The binder covers a patch of its target, a copper-binding protein from Betaproteobacteria, where a short helical stretch leads through a loop into a strand, with more strand residues alongside. Methionines, a proline, a valine and an isoleucine make much of this surface nonpolar, while an aspartate and an arginine add charge.

Target sequence: MKMHNILFLFLSTTLALSPASYAQEKVEEMSKGEIRKIDKATKKITIKHGEIKNLDMPGMTMVFQVKDPAMLDSVKPGDKVKFSAERSGGAIVVTDIQPDKQ

The starting design, an 82-residue minibinder: DELRRRASVSRLARLVAEFPDDDFVMDSLIMRALLMALRALRHEGVDAARREVERLVRSLGSPRERRLYRRLVEFVIRRAAQ

Modelled complex:
């Protein structure tokens, strides 16, 4: 049984699916500050900083502990920095620090 | 009670930011002592709050630091009592 049908191909060119450009990775906001003092013996750093939003802390000059003492080797007094901090026990600890030039 | 601790640190930091000495440097030991003093003030009264502070002050090495922190503590206690 052979059937011969003339088929009209109705080619409807529908919208090309645009790539979803919603994959924006949210960059965590770091706090800004200026290094005032470094104390390698006690593993502490003094920063004159702006607001620290995750701690709801206004700008001040504060002494921080550091999570990794090697961070103290990469900065010096007078450096403008971005940094992250968190509460740990009764202390506030710097968890990341980098130059504020990028 | 994590939310209460965060609010207490934030409140303390705002009070300290009003302290009129621009050379003051906060550290975590002083912050902890002030938080303990404010808790003692609320629950036990002024004498208990001052005992917490005197423990910190005795550990400070210089007379200049001791005078500074006594001024800071008096400022914070007075503002907290208002």
């Amino acid at each position: 049984m052979k059937m011969h049908n003339i088929l009209f191909l109705f080619l409807s060119t529908t919208l090309a699916l645009s790539p979803a450009s919603y994959a924006q990775e949210k960059v965590e906001e770091m706090s800004k500050g200026e290094i005032r003092k470094i104390d390698k013996a006690t593993k502490k750093i003094t920063i004159k900083h702006g607001e620290i939003k995750n701690l709801d802390m206004p700008g001040m000059t504060m002494v921080f502990q550091v999570k990794d003492p090697a961070m103290l080797d990469s900065v010096k007094p007078g450096d403008k920095v971005k940094f992250s901090a968190e509460r740990s026990g009764g202390a506030i600890v710097v968890t990341d620090i980098q130059p504020d030039k990028q | 009670d994590e939310l209460r601790r965060r609010a207490s640190v934030s409140r303390l930091a705002r009070l300290v930011a009003e302290f009129p000495d621009d050379d003051f440097v906060m550290d975590s030991l002083i912050m902890r002592a002030l938080l303990m003093a404010l808790r003692a003030l609320r629950h036990e009264g002024v004498d208990a709050a001052r005992r917490e502070v005197e423990r910190l002050v005795r550990s400070l090495g210089s007379p200049r630091e001791r005078r500074l922190y006594r001024r800071l503590v008096e400022f914070v206690i007075r503002r907290a009592a208002q």

The binder's first helix lies against target residues D56, M57, P58 and R87. The loop after it runs along target T61, M62 and V63, then leads into helix 2. All effects on binding are estimated from modeled structures, and none has been tested experimentally. Each trial mutates the current lead, which at first is the starting design.

## Glutamine at position 26

What does M26Q do in the binder's loop? It is predicted to impair binding severely. M26 forms backbone hydrogen bonds with target T61 and V63 and rests against M62, whereas the variant has no reliable placement. Glutamine offers the same backbone, so the likely problem is a polar amide where a greasy side chain used to sit.

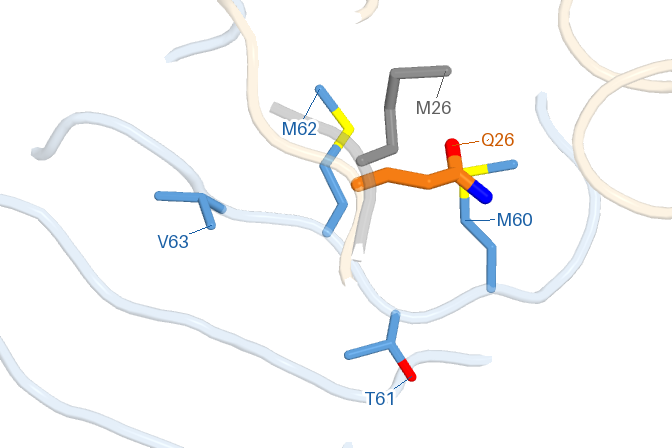
M26Q overlaid on the earlier pose near target M60 to V63, with the old side chain in gray, the new one in orange and target residues in blue. Each close-up shows one of several predicted models, with close polar atoms joined by dashes; the discussion ignores those that don't recur across predictions.

## Glycine at position 16

How does helix 1 respond to V16G? The variant scores far below the current lead. V16 only grazes target M60, yet without it the binding position becomes uncertain. So slight a contact hardly explains the drop. Glycine may loosen the helix or remove packing within the binder.

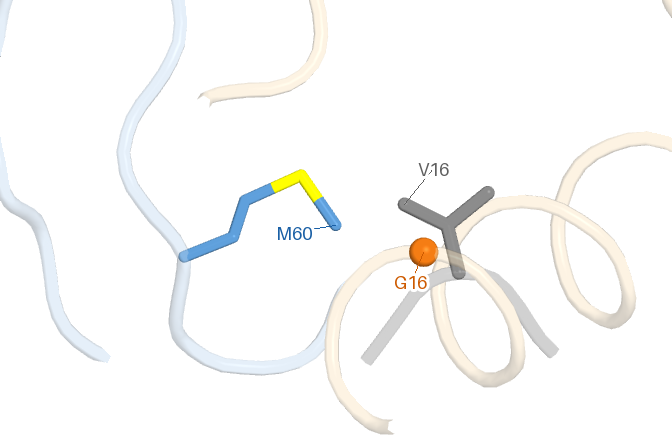
V16G overlaid on the earlier pose, beside target M60.

## Histidine at position 28

Does S28H, in helix 2, make a difference? It scores about level with the current lead and is not kept. Serine brushes target G90, while the larger histidine rests against A91, a contact that apparently adds little.

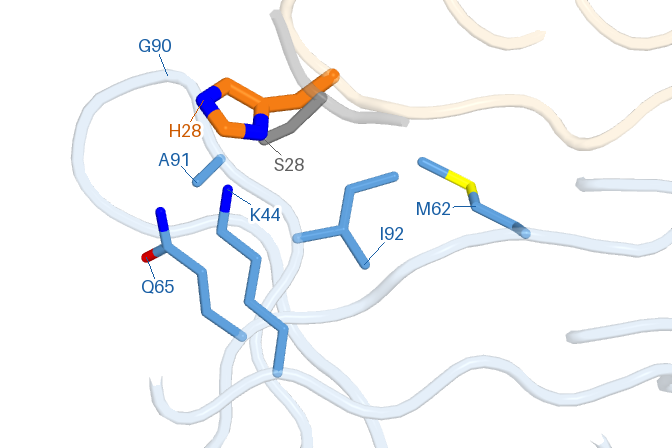
S28H near target G90, A91 and I92.

## Serine at position 25

What if the loop carries V25S? Binding is predicted to be impaired. Valine sits against target T61 and M62, and the serine variant cannot be placed with confidence. A small hydroxyl side chain probably covers this part of the strand less well than branched, nonpolar valine.

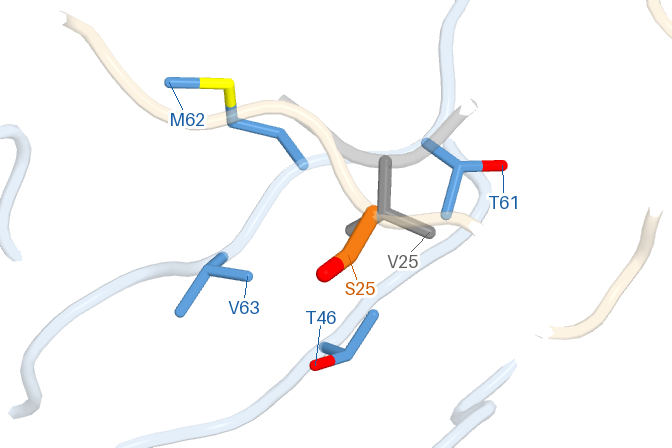
V25S beside target T46, T61, M62 and V63.

## Leucine at position 14

Where does R14L, in helix 1, land? It scores below the current lead. Arginine forms a salt bridge with target D56 and lies against P58, while the variant has no well-defined binding mode. Leucine cannot pair with a carboxylate, which may account for the loss.

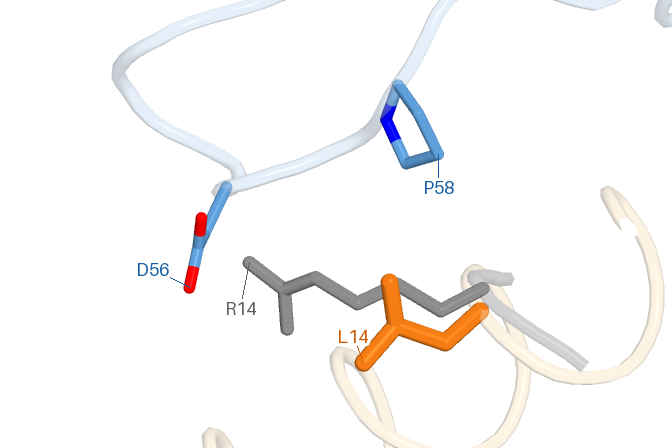
R14L overlaid on the earlier pose, with target D56 and P58.

## Glutamine at position 27

How does the loop take D27Q? This mutation is predicted to impair binding. D27 touches target V63, and with glutamine the modeled interface is uncertain. That contact offers no clear explanation, though the short aspartate may help shape the turn into helix 2.

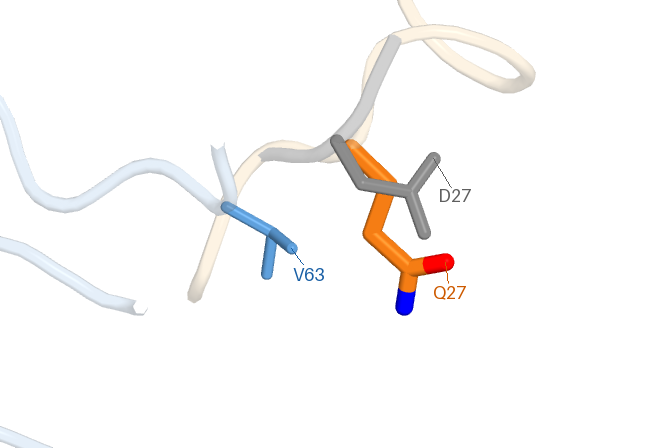
D27Q next to target V63.

## Methionine at position 25

What about a longer side chain, with V25M? It scores far below the current lead. Valine's contacts with target T61 and M62 give way to an unresolved arrangement. Methionine is nonpolar too, so together with the serine result this suggests that valine's compact shape matters.

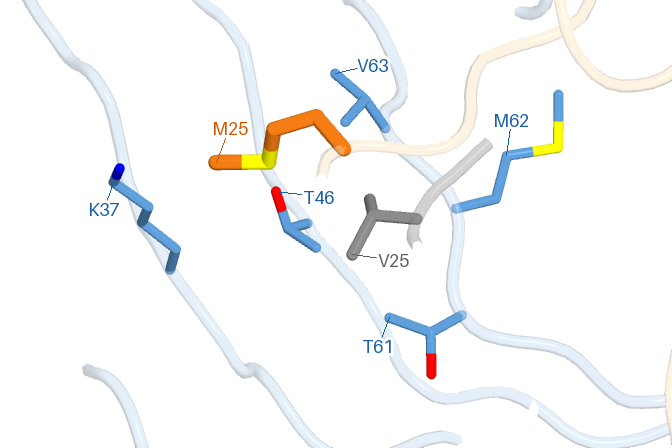
V25M among target T46, T61, M62 and V63.

## Aspartate at 13, asparagine at 27

What comes of A13D+D27N? The pair is predicted to impair binding sharply. In the current lead, A13 in helix 1 meets target M57 and D27 meets V63, but the variant finds no convincing fit. Pressing a charge against methionine is plausibly costly, although neither mutation is tested alone.

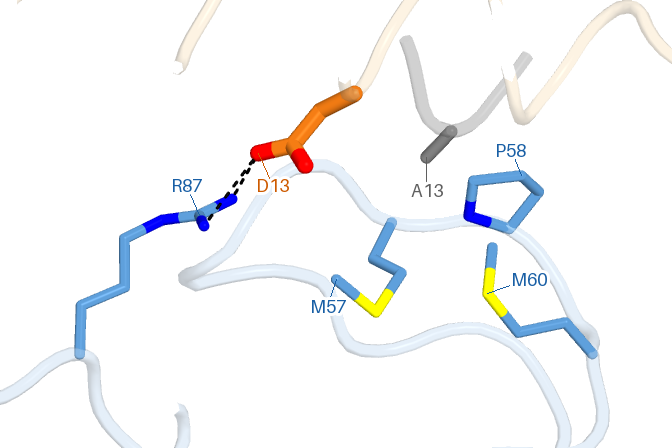
A13D near target M57, P58, M60 and R87.

## Valine at position 13

How does the nonpolar swap A13V compare? It scores below the current lead. Alanine's methyl group tucks against target M57, whereas the valine variant's contacts cannot be trusted. Space may be tight here, and valine is also less comfortable in a helix than alanine.

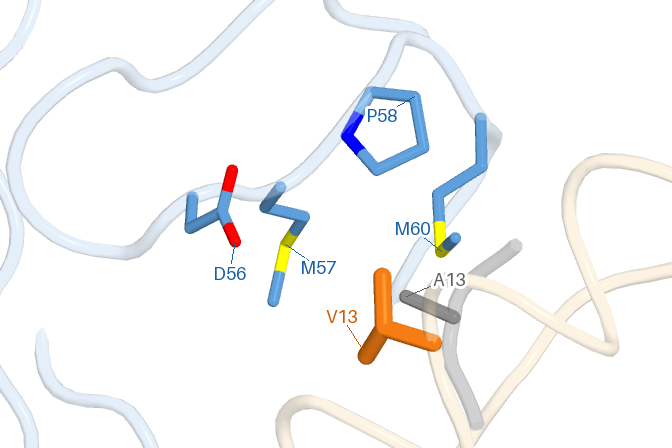
A13V beside target D56, M57, P58 and M60.

## Glycine at 16, methionine at 25

What happens when two earlier mutations meet in V16G+V25M? The combination scores far below the current lead, as each did alone. The original valines lie by target M60, T61 and M62, and no dependable complex emerges without them. Nothing suggests that shrinking one side chain compensates for enlarging the other.

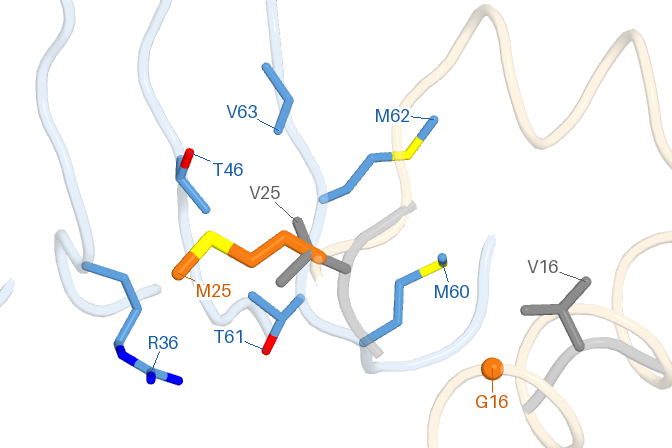
V16G+V25M with target T46 and M60 to V63.

## Isoleucine at 14, lysine at 28

Does R14I+S28K shift the picture? It is predicted to impair binding. R14 engages target D56 and P58 and S28 skims G90, while the variant's placement is unclear. Losing the salt bridge would fit the R14L result, but the lysine could also contribute.

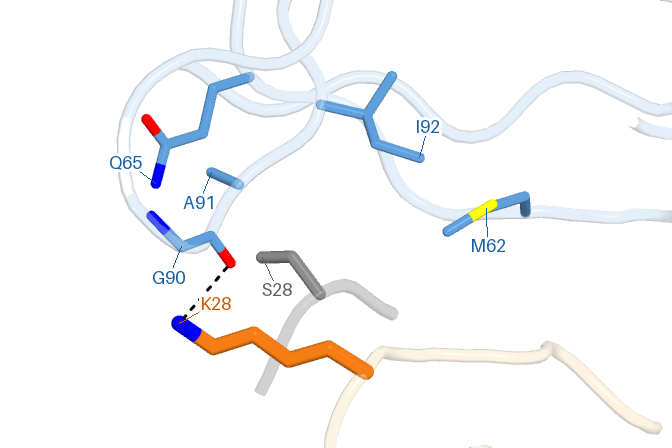
S28K near target Q65, G90, A91 and I92.

## Asparagine at 6, arginine at 31

How does R6N+M31R fare? It scores far below the current lead. R6 in helix 1 sits near the like-charged target R87, and M31 in helix 2 leans on M62. The variant has no settled pose. It removes a likely repulsion but puts a charge at a nonpolar contact, which could outweigh any benefit, though the effects cannot be separated.

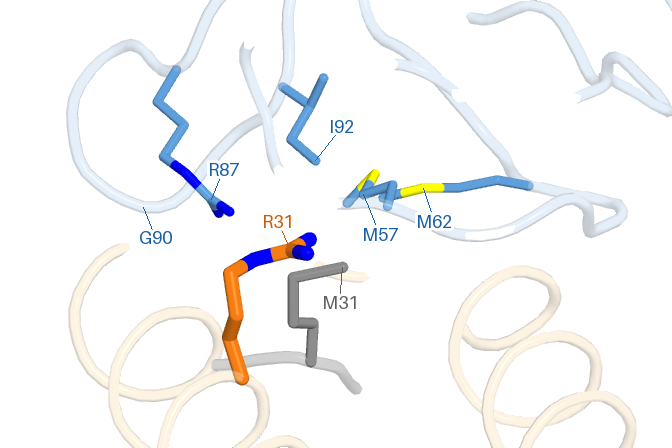
M31R among target M57, M62, R87 and I92.

## Phenylalanine at 4, histidine at 6

What does R4F+R6H do near the binder's N-terminus? It is predicted to improve binding greatly and becomes the current lead. R4, in the opening loop, had no consistent target contact, whereas F4 lies against target G90 and makes a backbone hydrogen bond to R87. H6 rests against target L55 and R87, where R6 had brought positive charges together.

A flat ring suits the exposed backbone of a glycine, and a mostly neutral histidine should ease the repulsion. Both are plausible gains, but neither mutation can take the credit alone.

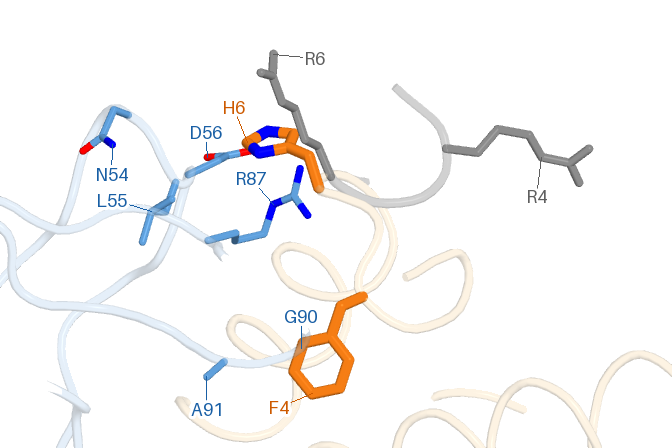
R4F+R6H with target L55, D56, R87 and G90.

## Serine at position 5

With that pair in place, what does R5S do between them? It scores above the current lead and is carried forward. Both the old and new loop residues only brush target R87. Elsewhere, binder H6 gains a hydrogen bond to target D56, while binder R14 loses its salt bridge to that residue. Less positive charge near R87 may let the helix settle differently, and the salt bridge appears dispensable in this setting.

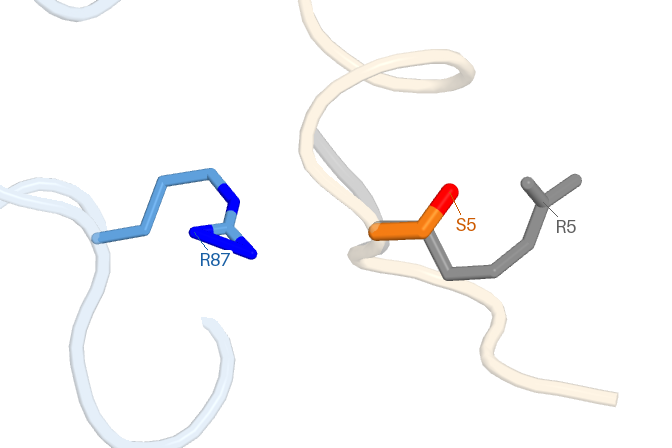
R5S beside target R87.

## Glycine at position 73

What is the effect of V73G, over in helix 4? It is predicted to improve binding and joins the current lead. Neither residue contacts the target consistently. However, binder V16 and M26 now press against target M60, while binder M31 leaves M62. The effect seems indirect, perhaps a shift in how the helices pack, and the contacts do not reveal its cause.

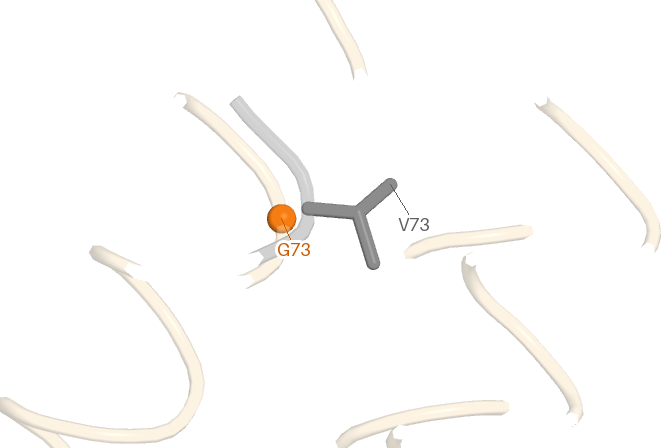
V73G, with no target residue close enough to be drawn.

## Histidine at position 4

Does the kind of ring matter, as in F4H? The variant scores about the same as the current lead, so F4 stays. Histidine keeps the backbone hydrogen bond to target R87 and the contact with G90, and also reaches G89. A smaller, more polar ring seems to serve equally well.

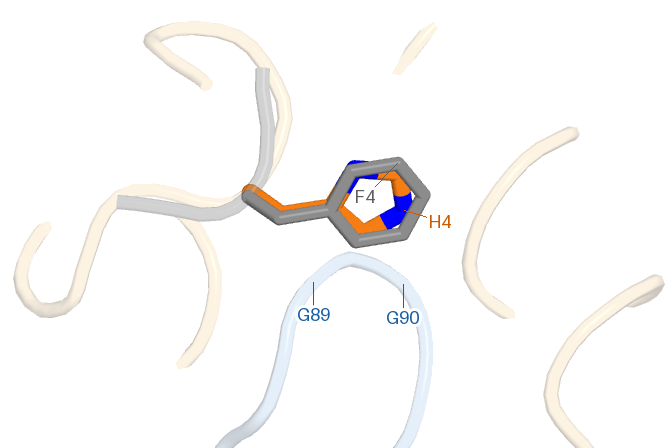
F4H against target G89 and G90.

## Tyrosine at position 4

And what of F4Y? Predicted binding is essentially unchanged, and the mutation is not kept. Tyrosine retains the backbone bond to target R87 and covers G89 as well as G90. Meanwhile, binder S10 loses its packing against target D56, and binder M31 its packing against I92, so gains and losses may cancel.

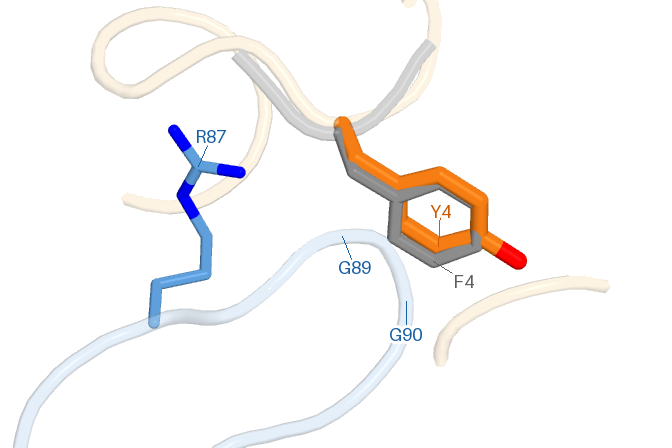
F4Y with target R87, G89 and G90.

## The resulting design

The best design overall carries R4F+R5S+R6H+V73G. It scores far above the start, and its interface is modeled with confidence.

Final sequence: DELFSHASVSRLARLVAEFPDDDFVMDSLIMRALLMALRALRHEGVDAARREVERLVRSLGSPRERRLYRRLGEFVIRRAAQ

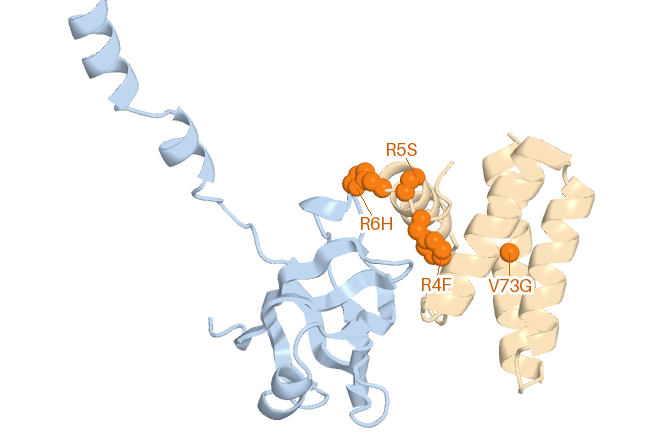
The final complex, with the target in pale blue, the binder in pale orange and the side chains that differ from the start as orange spheres.

## What this target wants from a binder

Near target R87, the predictions favor a binder with little positive charge. Position 4 suits a ring lying over target G90, with phenylalanine, histidine and tyrosine about equal. Serine is preferred to arginine at 5, and histidine at 6, tested only alongside a ring at 4, reaches target L55 and D56.

Along helix 1, the favored design sets V9 against target R87, hydrogen bonds S10 to the backbone of D56, and places R14 and A17 against P58. The predictions favor a small alanine at 13 facing target M57, valine over glycine at 16, and arginine over leucine at 14.

On the target's strand, they favor keeping the binder's loop intact: compact valine at 25, aspartate at 27, and methionine at 26, which pairs its backbone with target T61 and V63 while contacting M60 and M62. Binder M31 adds a nonpolar contact with target I92, and position 28 tolerates histidine. The changes to avoid, by these predictions, are extra bulk at 13 or 25, polar side chains at 25 or 26, and probably charges at 13 or 31, beside the target's methionines.